Biochemist: The target is L-threonylcarbamoyladenylate synthase from Flavobacteriales.

Target sequence: MVLEIEKAIKTLEKGGVIIYPSDTIWALGCDATNQNAINKIYKIKNRNKSIPFICLMRDYKMIQKYASINKSIINILKKFKEPTTVVYDKAQNLKTYSDSIGIRIPKESFCNNLLNKFKKPIISTSANKSGDVFPIYFKDINSSILEQVDFTVNLRTNEKLDKASKIIRISKDNSIITLRS

Starting minibinder: MKKINLDKLLNAKNDKEMEKEIKKQAKEFGAKLTDKEAEALRKHILKSAKDGYSKEDVVKEIYLLFSVMQDSD

Structural biologist: All the structures and outcomes here are computed predictions, untested by experiment.

Biochemist: Consider L65Y in the binder's helix 4. Does it raise, lower, or preserve binding?

Structural biologist: It lowers predicted binding, so the starting design remains the incumbent. Leucine rests against target V87 and L179, whereas the tyrosine variant cannot be placed reliably. This hydrophobic spot may lack room for a large ring.

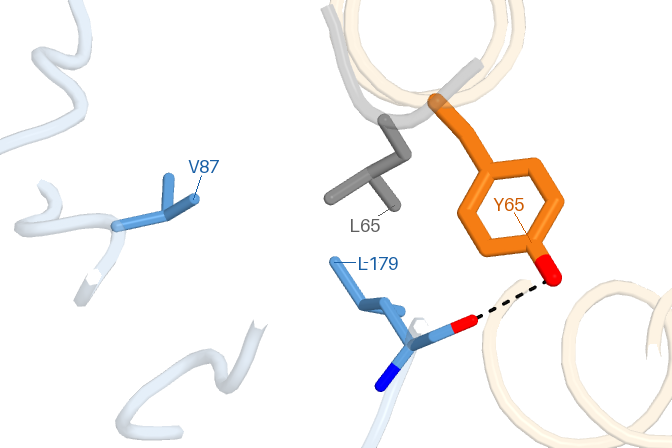
L65Y near target V87 and L179, with the old side chain gray, the new one orange and target residues blue. Only one of the repeated predictions is pictured each time, with dashes for its possible hydrogen bonds; some don't hold up in repeat predictions, and the text doesn't count them.

Biochemist: Would you expect M69F, also in helix 4, to loosen the binder's hold?

Structural biologist: No, the predicted hold tightens greatly, making this the incumbent. Phenylalanine keeps methionine's contacts with target I167 and L179 and the backbone hydrogen bond to R180, and adds packing against R180. Its broad, rigid ring probably covers that strand better.

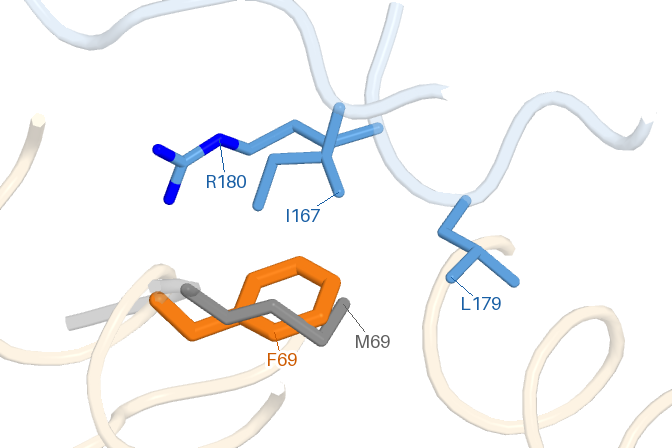
M69F with target I167, L179 and R180.

Biochemist: Should V68D, next door, be avoided?

Structural biologist: Yes, predicted binding drops sharply. Valine sits against target T85 and I167, and with aspartate no dependable binding arrangement emerges. Burying a charge on that largely nonpolar surface is probably costly.

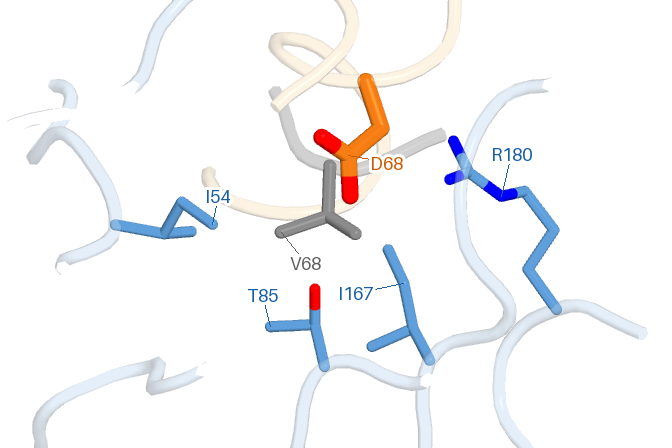
V68D with target I54, T85, I167 and R180.

Biochemist: Can you tell me how binding shifts, if at all, with D73A at the binder's C-terminus?

Structural biologist: It shifts far upward in the prediction, so D73A joins M69F in the incumbent. Aspartate only grazes target T24, I25 and R180, while alanine nestles against I25 and A164. Binder S72 also gains a hydrogen bond to target R180. Shedding the acidic side chain may let the tail settle beside nonpolar groups.

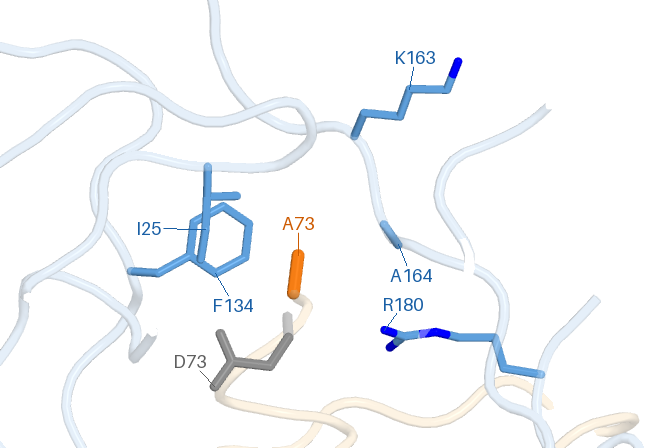
D73A, with the old binder laid onto the new pose, near target I25, A164 and R180.

Biochemist: Consider D71M in helix 4. Does it raise, lower, or preserve binding?

Structural biologist: It lowers predicted binding severely. In the incumbent, aspartate forms a salt bridge with target R47, lies against I54 and T125, and hydrogen-bonds to T125. Methionine merely brushes target I25, S126 and R180, and binder V68 loses contact with target I54 and V87. The carboxylate seems to anchor this end of the helix.

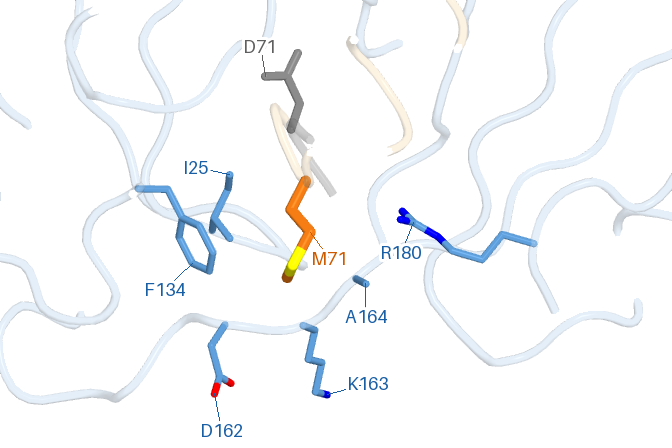
D71M, with the old binder laid onto the new pose, near target I25, A164 and R180.

Biochemist: Would you expect S67G, in the same helix, to loosen the hold?

Structural biologist: No, the modelled hold tightens, and the incumbent takes on S67G. Both residues only skim target R47, I51 and P52, so local contacts don't explain it. Elsewhere, binder F29 gains contact with target N48, binder H44 with target L179, and binder E37 forms a salt bridge with target R180, though other contacts disappear. Removing the side chain may let the binder seat differently.

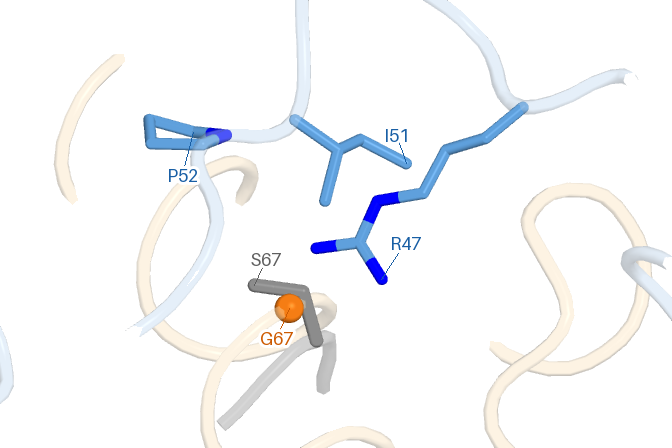
S67G with target R47, I51 and P52.

Biochemist: Should Y53F, in a binder loop, be avoided?

Structural biologist: Not necessarily; it's predicted to be neutral, and the incumbent stays. Tyrosine leans on target K172, while phenylalanine hardly reaches it. The hydroxyl appears to contribute little.

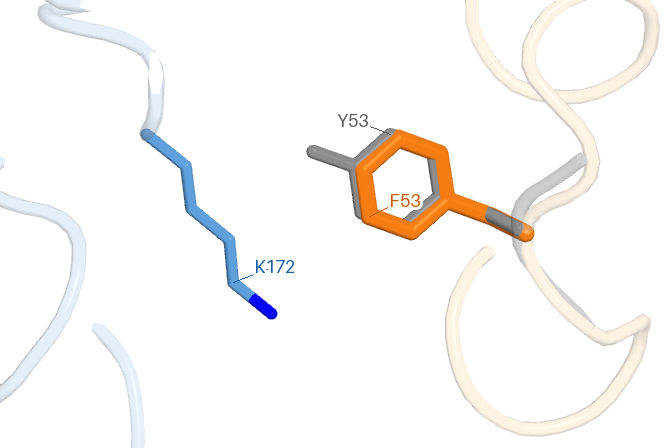
Y53F beside target K172.

Biochemist: How does binding shift, if at all, with Y63I in helix 4?

Structural biologist: Predicted binding doesn't shift appreciably, so tyrosine stays. Its contact with target S50 gives way to isoleucine's with I51, and binder F29 loses target N48. The new hydrophobic pairing may simply offset the losses.

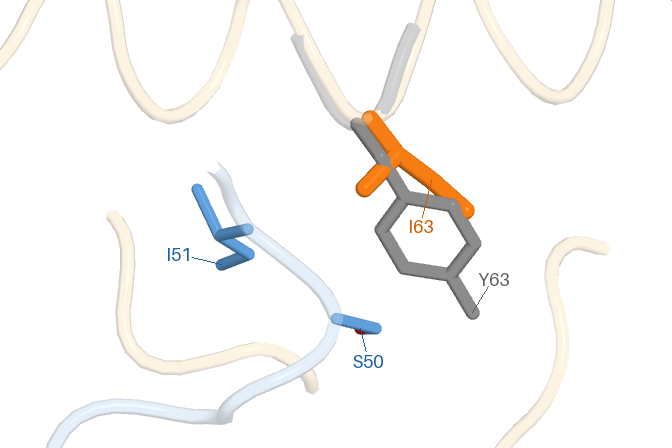
Y63I with target S50 and I51.

Biochemist: Consider Y53K, back in the loop. Does it raise, lower, or preserve binding?

Structural biologist: It preserves predicted binding, leaving the incumbent in place. The contact with target K172 goes, and lysine puts a positive charge near target R169. A flexible side chain on a loop can perhaps soften that repulsion.

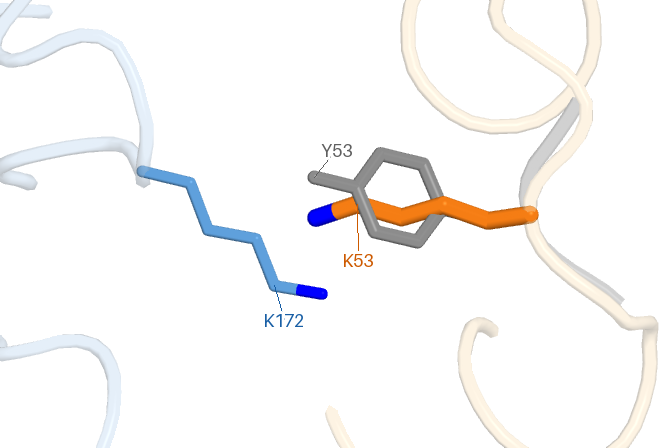
Y53K beside target K172.

Biochemist: Would you expect F69R in helix 4 to loosen the hold?

Structural biologist: Yes, it loosens in the prediction, so phenylalanine stays. Arginine still lies against target R180, but brings like charges together and gives up target I167, L179 and this position's backbone hydrogen bond. Both repulsion and lost hydrophobic coverage probably matter.

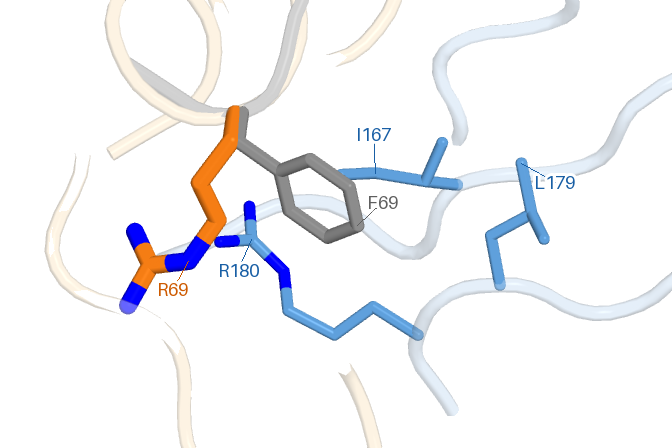
F69R with target I167, L179 and R180.

Biochemist: Should K60Y, earlier in that helix, be avoided?

Structural biologist: Not necessarily; its computed effect is neutral, and it isn't carried forward. Lysine scarcely meets target D99. Tyrosine lies against target D99 and S100 and hydrogen-bonds to the backbone of S98 and S100. Those bonds may only replace ones made with water.

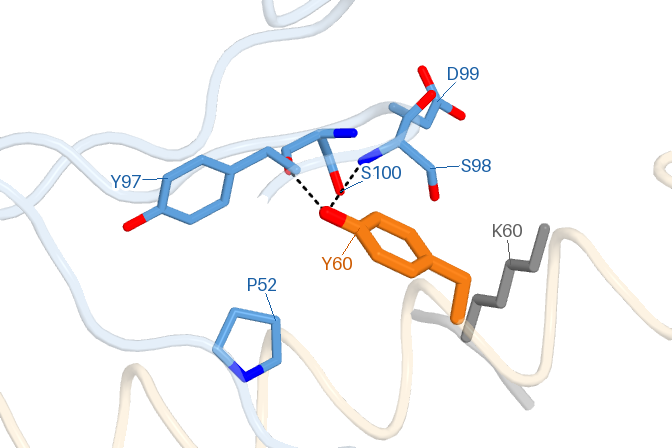
K60Y with target P52, Y97, S98, D99 and S100.

Biochemist: Could you tell me how binding shifts, if at all, with the K60L variant?

Structural biologist: It doesn't shift in the prediction, and the incumbent stands. Leucine, like lysine, has only marginal contact with target D99, suggesting that the positive charge is dispensable.

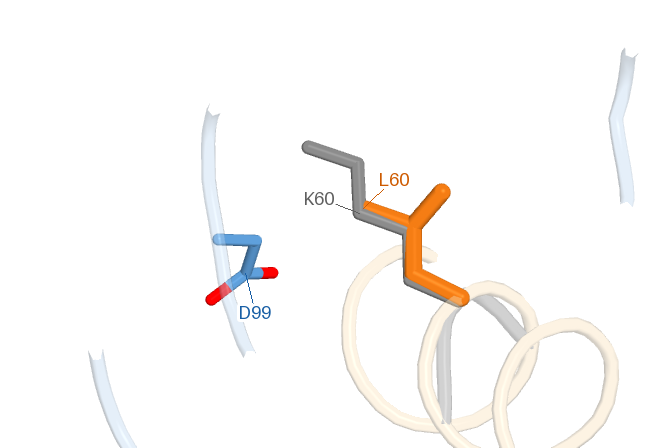
K60L beside target D99.

Biochemist: Consider A73R at the binder's tail. Does it raise, lower, or preserve binding?

Structural biologist: It preserves modelled binding, so alanine stays. Arginine keeps the contact with target A164, trades I25 for F134, and hydrogen-bonds to the target's D162 backbone. Since a long side chain fits too, the earlier gain here probably owes more to removing aspartate than to alanine's size.

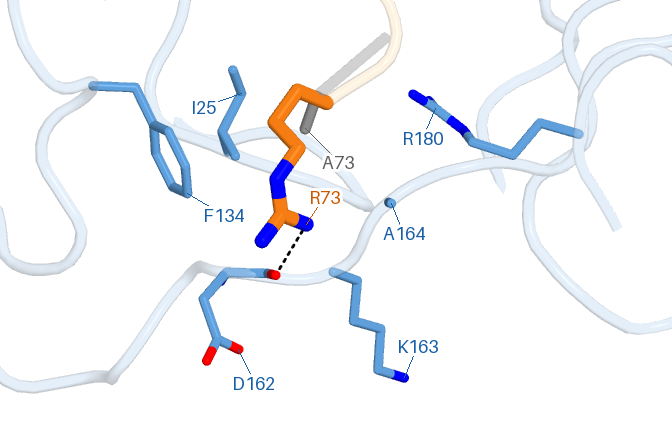
A73R with target I25, F134, D162 and A164.

Biochemist: Would you expect G67Q in helix 4 to loosen the hold?

Structural biologist: Yes, the predicted hold loosens, and glycine stays. Glutamine hydrogen-bonds to target R47 and presses against R47 and I51, which glycine only skims. However, binder F29 loses target N48 and I51, and binder E37 loses its salt bridge with target R180. As with serine, a side chain here may hinder seating elsewhere.

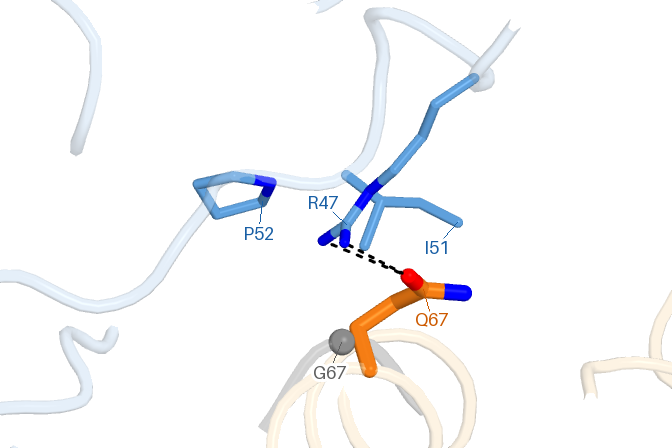
G67Q with target R47, I51 and P52.

Biochemist: Should the loop mutation G30Y be avoided?

Structural biologist: Not necessarily; it's neutral in the prediction, so the incumbent is unchanged. Tyrosine rests on target S130 and G131, which glycine hardly reaches. Gains may be cancelled by losses elsewhere, including the hydrogen bond from binder S72 to target R180.

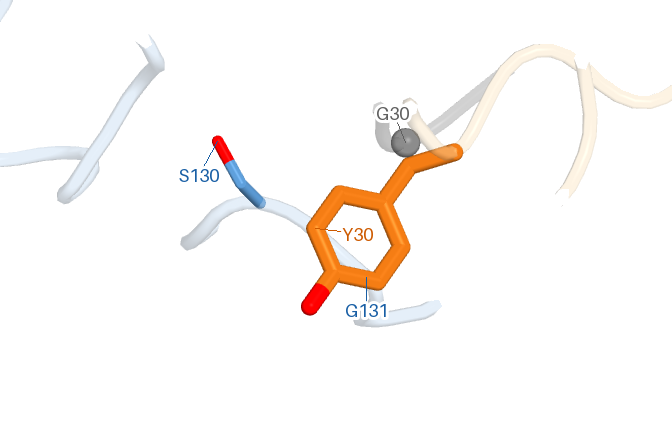
G30Y with target S130 and G131.

Biochemist: How does binding shift, if at all, with F29N in helix 2?

Structural biologist: Computed binding stays about level, and phenylalanine is retained. Asparagine keeps the contact with target I51 and replaces packing against N48 with a hydrogen bond. This partly polar patch seems to accept either chemistry.

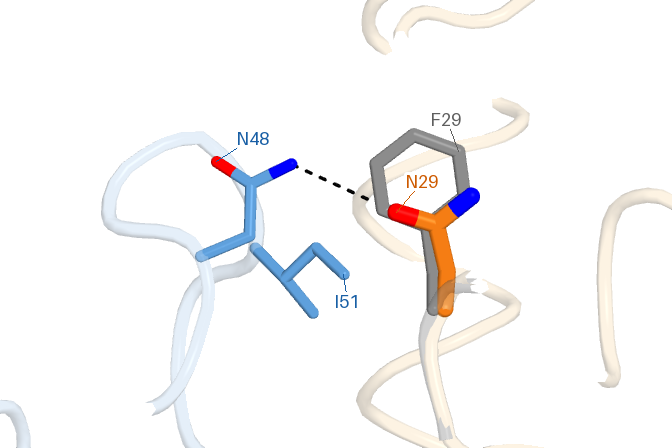
F29N with target N48 and I51.

Biochemist: Consider L65A in helix 4. Does it raise, lower, or preserve binding?

Structural biologist: It preserves predicted binding, and the incumbent stays. Leucine touches target L179, while alanine makes no lasting target contact. That suggests the trouble with tyrosine here comes from its bulk rather than from losing leucine.

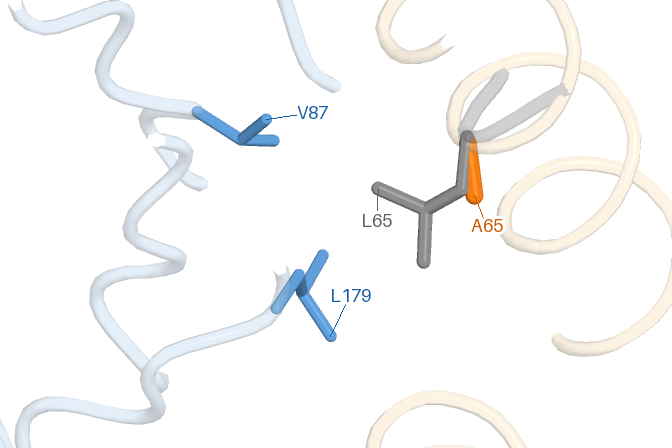
L65A with target V87 and L179.

Biochemist: Which design ranks best overall?

Structural biologist: The variant carrying M69F, D73A and S67G. It is predicted to bind far better than the start, with a confidently modelled interface.

Its sequence: MKKINLDKLLNAKNDKEMEKEIKKQAKEFGAKLTDKEAEALRKHILKSAKDGYSKEDVVKEIYLLFGVFQDSA

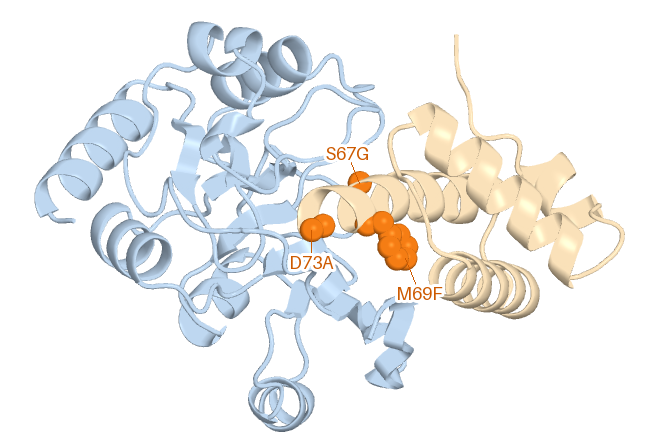
The final complex, with the target pale blue, the binder pale orange and side chains that differ from the start as orange spheres.

Biochemist: What does this target want from a binder?

Structural biologist: The predictions favor an interface built around the end of the binder's helix 4. Aromatic F69 covers target I167, L179 and R180, and compact, hydrophobic V68 fits against target I54, V87 and I167. Beside them, binder D71 supplies a carboxylate for target R47 and T125. Glycine is preferred at binder position 67, while either alanine or arginine serves at 73.

Binder positions 29, 30, 53, 60 and 63 tolerate the substitutions tried, and extra contacts there bring no clear predicted gain. Position 65 accepts leucine or alanine. On the binder, the predictions favor avoiding aspartate at 68 or 73, arginine at 69, a bulky ring at 65, glutamine at 67, and a hydrophobic replacement for D71.